# Design review: an antibody Fv against SdhE

The starting design is an antibody Fv set against a largely helical face of SdhE, an FAD assembly factor from Ichthyocystis. All structures and binding effects here are computed, not measured.

Target sequence: MIEDDLRRLRWRCRRGMLELDIVLSEFLDDHASSLTEQQVGFLLRFLEFPDPYIFNALFSGCFSSGDPEVDSIIAMIK

Starting design: VH: QVQLEQSGAEVKKPGSSVKVSCKASGPDLDPYPVSWVRQAPGQGLEWMGRINVNYGIANYAQKFQGRVTFTADKSTATSYMELRSLKSEDTAVYYCARTEELDRSLEIGVWGLGTTVTVSS VL: DIVMTQSPLSLPVIPGEPASISCRSSQSLLRSSGKNYLDWYLQKPGQSPQLLIYLASKRFSGVPDRFSGSGSGTDFTLTISRVEAEDVGVYYCLQSNWLSPSTFGGGTKLEIK

Co-folded model of the target and the binder:
Amino acid sequence: MIEDDLRRLRWRCRRGMLELDIVLSEFLDDHASSLTEQQVGFLLRFLEFPDPYIFNALFSGCFSSGDPEVDSIIAMIK
Amino acid sequence: QVQLEQSGAEVKKPGSSVKVSCKASGPDLDPYPVSWVRQAPGQGLEWMGRINVNYGIANYAQKFQGRVTFTADKSTATSYMELRSLKSEDTAVYYCARTEELDRSLEIGVWGLGTTVTVSS
Amino acid sequence: DIVMTQSPLSLPVIPGEPASISCRSSQSLLRSSGKNYLDWYLQKPGQSPQLLIYLASKRFSGVPDRFSGSGSGTDFTLTISRVEAEDVGVYYCLQSNWLSPSTFGGGTKLEIK
Repeated sequence: MIEDDLRRLRWRCRRGMLELDIVLSEFLDDHASSLTEQQVGFLLRFLEFPDPYIFNALFSGCFSSGDPEVDSIIAMIK
Repeated sequence: QVQLEQSGAEVKKPGSSVKVSCKASGPDLDPYPVSWVRQAPGQGLEWMGRINVNYGIANYAQKFQGRVTFTADKSTATSYMELRSLKSEDTAVYYCARTEELDRSLEIGVWGLGTTVTVSS
Repeated sequence: DIVMTQSPLSLPVIPGEPASISCRSSQSLLRSSGKNYLDWYLQKPGQSPQLLIYLASKRFSGVPDRFSGSGSGTDFTLTISRVEAEDVGVYYCLQSNWLSPSTFGGGTKLEIK
């Protein structure tokens, strides 16, 4: 089961930037029970990026990481 | 009670730029994001964007992308909006407003009194 | 951008009677959390705007209970149960989803008949 991965994911979603903390925590509250292991992996990869990158990915109108797997997670959060 | 003090009225020529300041004061100066909103004479409210004052990162309405820059100085609790390449259509009152967190939502709560910017040839 | 359409543009009222203001969005403001990201503001003559209602139906601190918000998805209503003279001004809705640029409605001017 992915319960340890979900605990790690919640830890990684605490960024210390107000906008990110709100968006990511609410996304996990809504979706954590339905995420596949593959989607958890894509999300952990996305959260490896620095906060300014994550901010631009989520709050800019047009953004593409160049990675379809990461882009699929960005679309789920938005 | 946080209060927002904005810089004074400005008269500008087309093609120039303007920089409006917004200073927070009061007992609770936690660095919540600052929103900028303008209102042309006799017109409605127009959202310009929001800045995270801790990180200096902003997002802008598409209409203003490339023409506006938000900055912040945490040491003075002051944020700034600079609008470049001014046109007569930019004549408006420019408000700053402090964003508050209500029920995990970012809401525009405390407003400054506005700064009148007049662009005329 | 999400387009916010308010009606009516002008609303003359008799003090003591109810008033309703409509706001429609070009896209749903309801997210998977069950929240509707729609706010209502009042701008009294000569003043800065003030928040009345957030998340479609929640009254901001200090707002009288004669103000209420309702609706979901794309159609929202602000209701004033008994209009008072001090309620005059322009009412704006705002789509407040911080994941995209926010947009205001065009405004509804409430005035005493």

HC and LC mark the binder's heavy and light chains, each numbered sequentially. The HC loops cover target M17, L18, E19, I22, P52 and F55, and HC R104 forms a salt bridge with target D29. CDR-L1 makes polar contacts with target E26, D30 and the backbone of I77 and K78, while CDR-L3 lies over target I22, V23, F59 and K78.

Each candidate is built on and compared with the working design, the best one so far.

## 1. HC Y32T

HC Y32T is predicted to be harmless. The CDR-H1 tyrosine rests against target L18, whereas the smaller threonine makes no lasting contact, so that interaction seems dispensable. With nothing gained, the tyrosine stays.

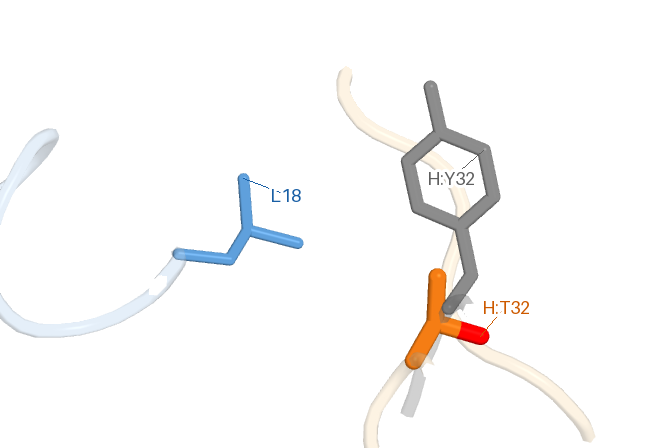
HC Y32T beside target L18, with the old side chain gray, the new one orange and the target blue. The close-ups each come from a single predicted structure, whose polar contacts are dashed; the text follows the consensus of the predictions, so the two can differ.

## 2. LC R31N

With LC R31N, predicted affinity falls sharply. The CDR-L1 arginine hydrogen-bonds to the backbone of target I77 and K78; with asparagine, the complex cannot be modelled reliably. Asparagine can also donate hydrogen bonds, but it probably lacks the reach, and it gives up a positive charge near an acidic surface.

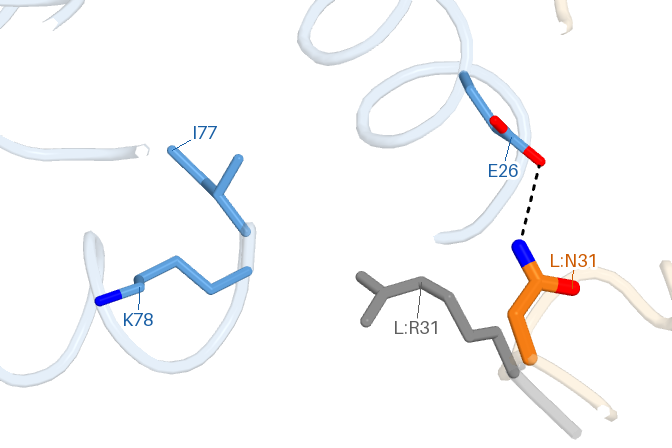
LC R31N with target E26, I77 and K78.

## 3. HC E101F/L106H and LC S33Y

HC E101F/L106H with LC S33Y is a much poorer predicted binder. In CDR-H3, HC E101 touches target I22, and HC L106 lies against target L18, E19 and I22; LC S33 sits against target E26. The candidate has no dependable binding geometry. Three rings may crowd the interface, but their effects cannot be separated.

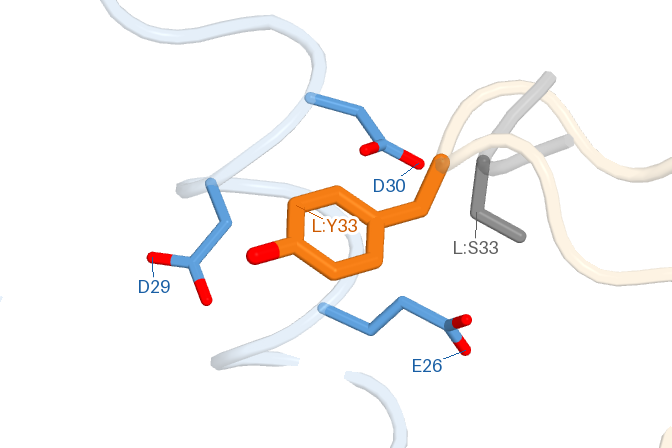
LC S33Y with target E26, D29 and D30.

## 4. HC Y32V and LC Y37I/L99R

HC Y32V with LC Y37I/L99R comes out behind in the prediction, and its placement is uncertain. Isoleucine cannot make the hydrogen bond from LC Y37 to target E26, and arginine brings charge to where LC L99 meets target V23, F59 and K78. Either seems likelier to matter than altering the HC Y32 contact with target L18, though neither is tested alone.

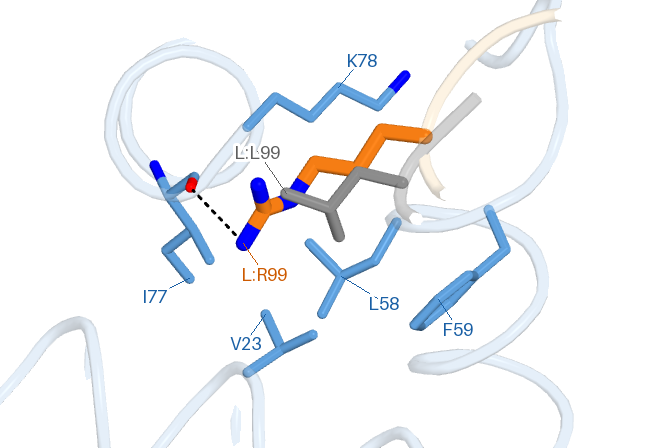
LC L99R with target V23, L58, F59, I77 and K78.

## 5. HC A58M

HC A58M is far inferior by the score. This CDR-H2 alanine only grazes target F55, and the methionine version yields no trustworthy model of the complex. So slight a contact does not explain the loss; the longer side chain may disturb the loop.

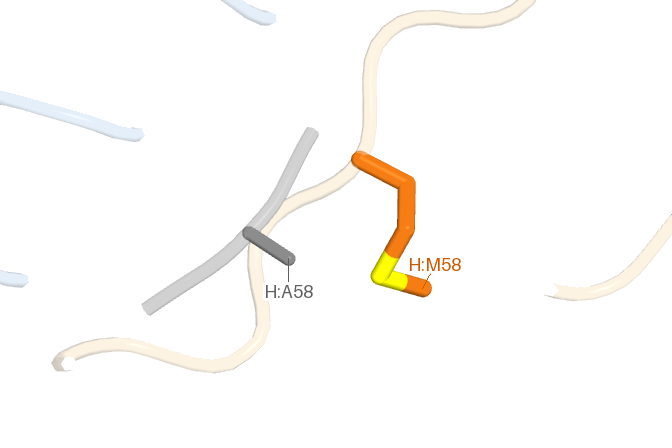
HC A58M, with no target residue close enough to draw.

## 6. HC Y32G/I57L and LC S100R

Predicted affinity rises with HC Y32G/I57L and LC S100R. Glycine gives up the contact with target L18, leucine keeps isoleucine's hydrophobic seat on target P52 and F55, and neither residue at LC 100 engages the target consistently. Leucine may fit better, or glycine may relax CDR-H1, but no single replacement can be credited. All three enter the working design.

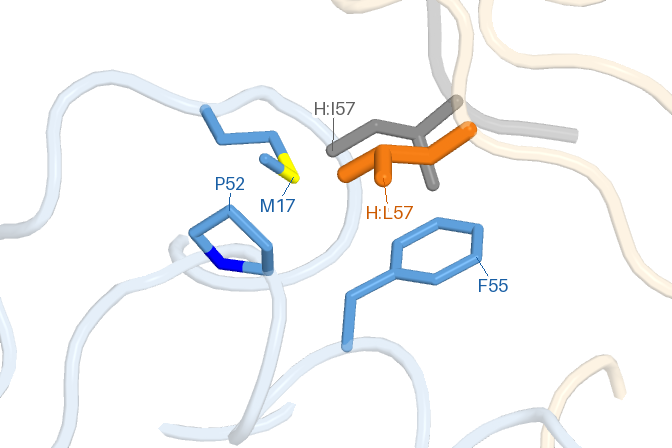
HC I57L with target M17, P52 and F55.

## 7. HC P33I

HC P33I comes out ahead in the prediction and is kept. In the working design, this CDR-H1 proline lies against target E19, and isoleucine does the same. It may cover the glutamate's nonpolar stem more fully, or free the backbone from proline's constraint.

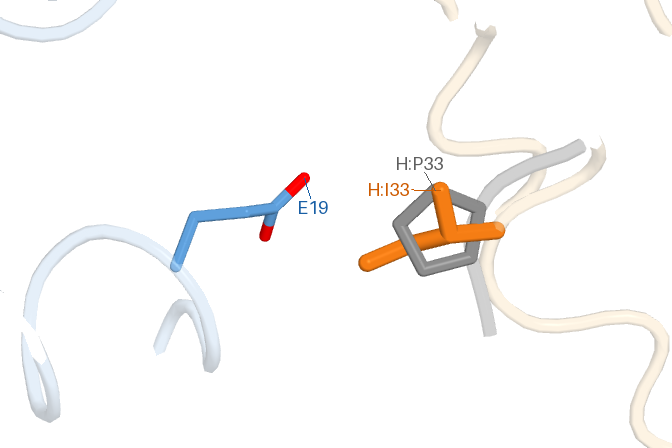
HC P33I beside target E19.

## 8. HC E101D

HC E101D is predicted to be harmful. Glutamate reaches target L18 and I22, while aspartate reaches only L18. HC L106 also loses target E19, LC S33 loses its backbone hydrogen bond to target D30, and LC R31 trades its bond to target I77 for contact with E26. Since the charge is unchanged, side-chain length is the likely issue.

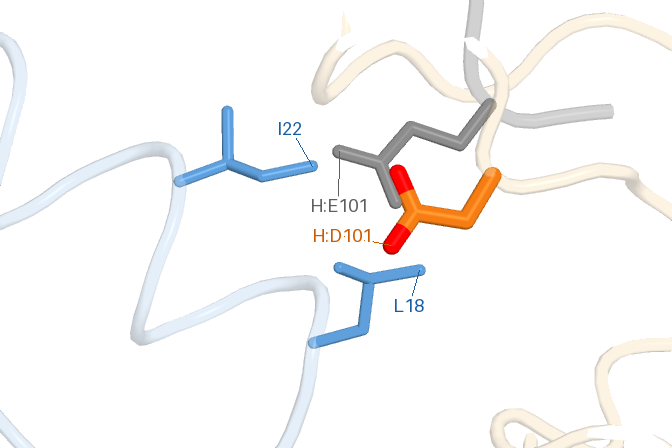
HC E101D with target L18 and I22.

## 9. HC E100I

HC E100I is a better predicted binder and joins the working design. Neither side chain at this CDR-H3 position holds a contact with the target, so the gain appears indirect. Removing a negative charge may ease the approach to an acidic face, or isoleucine may steady the loop.

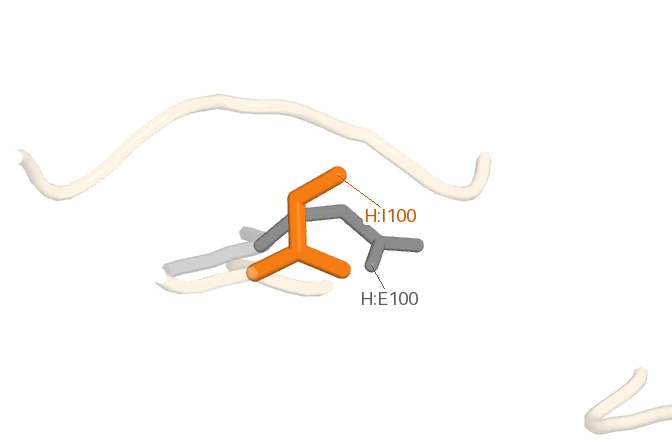
HC E100I, with no target residue within drawing range.

## 10. HC G32F/T99L and LC N97L

Predicted affinity falls with HC G32F/T99L and LC N97L. None of these positions engages the target, before or after. Yet HC Y55 loses its hydrogen bond to the target G16 backbone, HC E101 leaves target I22, and LC R31 again exchanges target I77 for E26. The added bulk may shift the loops.

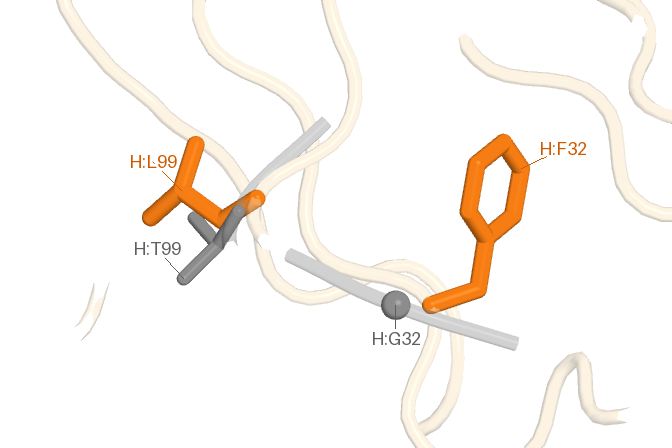
HC G32F/T99L, with no target residue near enough to show.

## 11. HC E107I

HC E107I is inferior by the score. Both residues at this CDR-H3 position stay clear of the target, so contacts offer no explanation. The contrast with HC E100I shows that removing an acid is no general recipe.

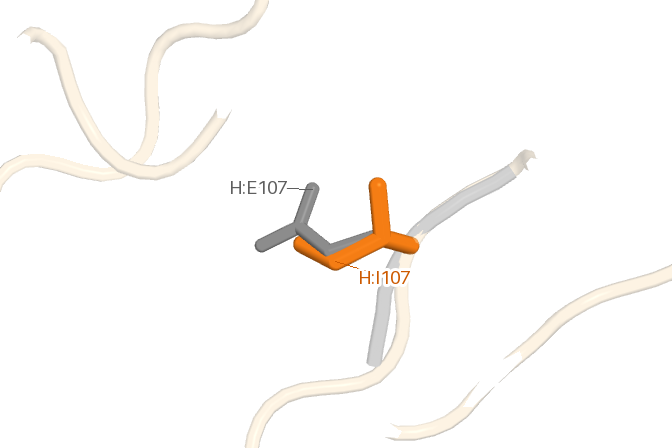
HC E107I, with no target residue close enough to draw.

## 12. HC G32F

Alone, HC G32F leaves predicted affinity about level, and glycine stays. Like glycine, phenylalanine finds no lasting target partner. LC S32 loses its packing against target D30, and LC L99 against target K78, at no evident cost. Position HC 32 appears tolerant of size.

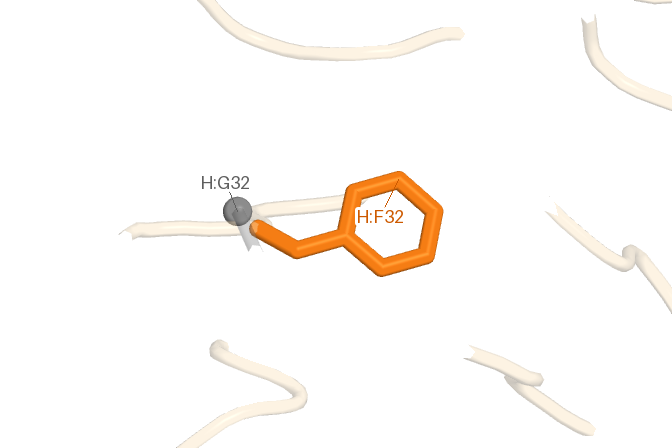
HC G32F, with no target residue within drawing range.

## 13. HC D30T

HC D30T comes out roughly even in the prediction and is not adopted. Neither residue at this CDR-H1 position engages the target. A hydrogen bond appears between HC N59 and the target F59 backbone, without a clear benefit.

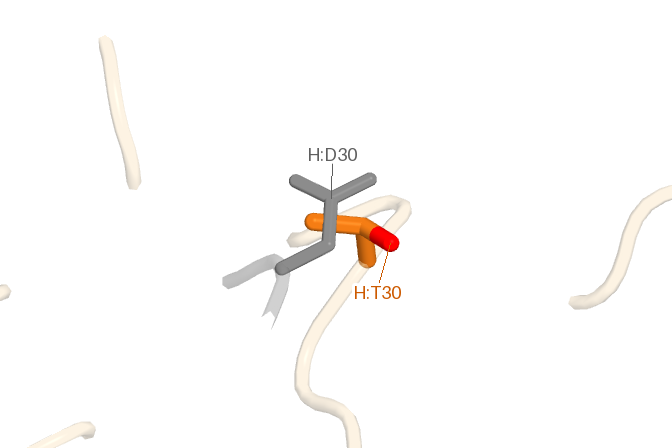
HC D30T, with no target residue near enough to show.

## 14. HC T99L

By itself, HC T99L is a poorer predicted binder. Neither residue contacts the target, although LC S32 loses its packing against target D30. That also happens harmlessly with HC G32F, so a poor fit at the base of CDR-H3 is more plausible. This replacement could account for the loss in candidate 10.

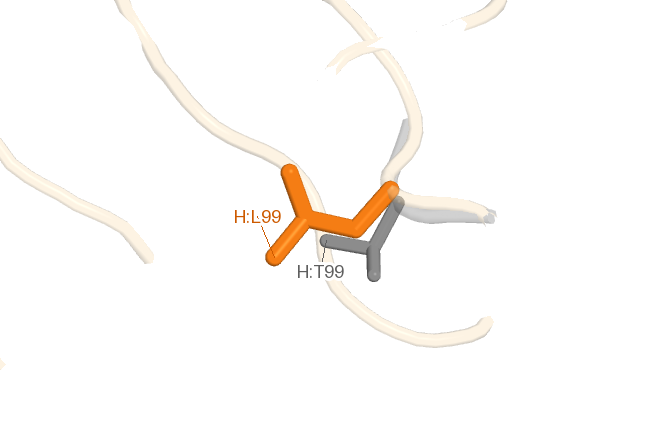
HC T99L, with no target residue close enough to draw.

## 15. HC L106H and LC S33E/W98F

HC L106H with LC S33E/W98F falls far behind in the prediction. LC S33 hydrogen-bonds to target E26 and, through a backbone bond, D30; glutamate instead puts a like charge beside E26. Histidine at HC 106 keeps target L18 and I22 but loses E19, while phenylalanine at LC 98 extends tryptophan's contact with target E19 to L18 and I22. HC E101 also leaves target I22, and LC R31 loses its bonds to the target backbone. Repulsion is a likely contributor, but it is not isolated.

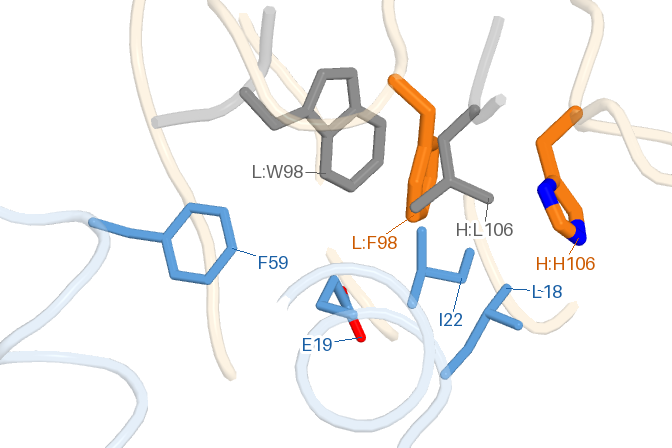
HC L106H and LC W98F with target L18, E19, I22 and F59.

## 16. LC L99I

LC L99I is predicted to be very harmful. The CDR-L3 leucine nestles among target V23, L58, F59 and K78, whereas isoleucine keeps only V23 and F59. HC N59 also loses target F59, and LC R31 its bond to the target K78 backbone. Both side chains are hydrophobic and equal in size, so branching nearer the backbone probably spoils the fit.

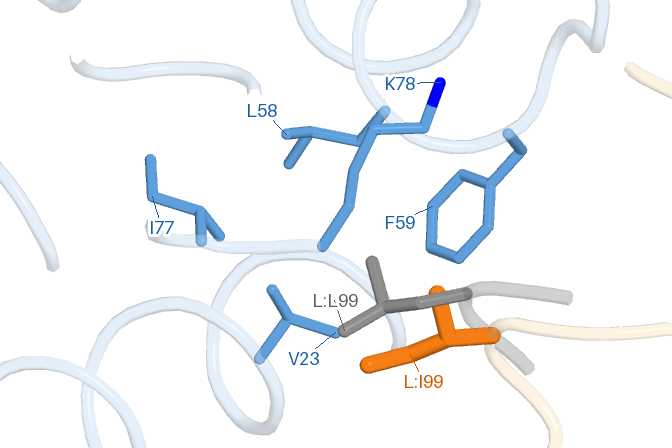
LC L99I with target V23, L58, F59, I77 and K78.

## The final design and what the target favors

The best design is candidate 9, carrying HC Y32G/P33I/I57L/E100I and LC S100R. It is a far better predicted binder than the start, with a confidently modelled interface.

Final design: VH: QVQLEQSGAEVKKPGSSVKVSCKASGPDLDPGIVSWVRQAPGQGLEWMGRINVNYGLANYAQKFQGRVTFTADKSTATSYMELRSLKSEDTAVYYCARTIELDRSLEIGVWGLGTTVTVSS VL: DIVMTQSPLSLPVIPGEPASISCRSSQSLLRSSGKNYLDWYLQKPGQSPQLLIYLASKRFSGVPDRFSGSGSGTDFTLTISRVEAEDVGVYYCLQSNWLRPSTFGGGTKLEIK

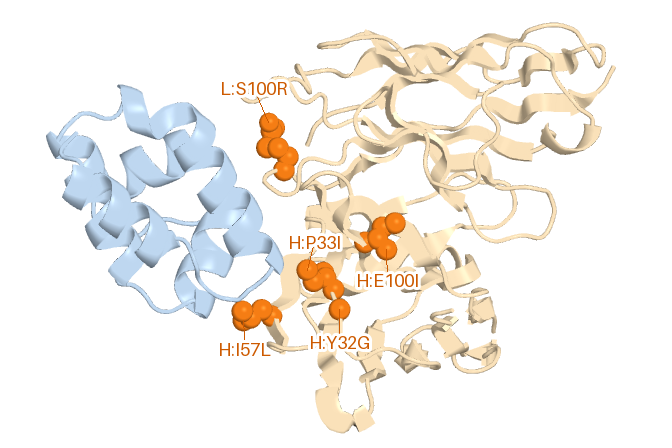
The final complex, with the target pale blue, the binder pale orange and side chains that differ from the start as orange spheres.

The predictions favor closely fitted nonpolar side chains: leucine at LC 99 among target V23, L58, F59 and K78, and isoleucine at HC 33 against target E19. The favored design also has HC L57 over target M17, P52 and F55, and HC L106 over target L18, E19 and I22. HC 101 does better with glutamate's reach to target I22 than with aspartate.

On the polar side, the predictions favor a long, positive donor at LC 31 for the target I77 and K78 backbone. Donors and positive charges also meet the target's acids, though their individual worth is untested: HC N52 at E19, HC R104 at D29, LC S32 at D30, and LC S33, K35 and Y37 at E26.

Away from direct contact, the predictions favor isoleucine at HC 100 and tolerate the changes tried alone at HC 30 and 32. They argue against enlarging HC A58 or T99, making HC E107 hydrophobic, shortening LC R31 or HC E101, reshaping LC L99 and, less certainly, placing an acid beside target E26.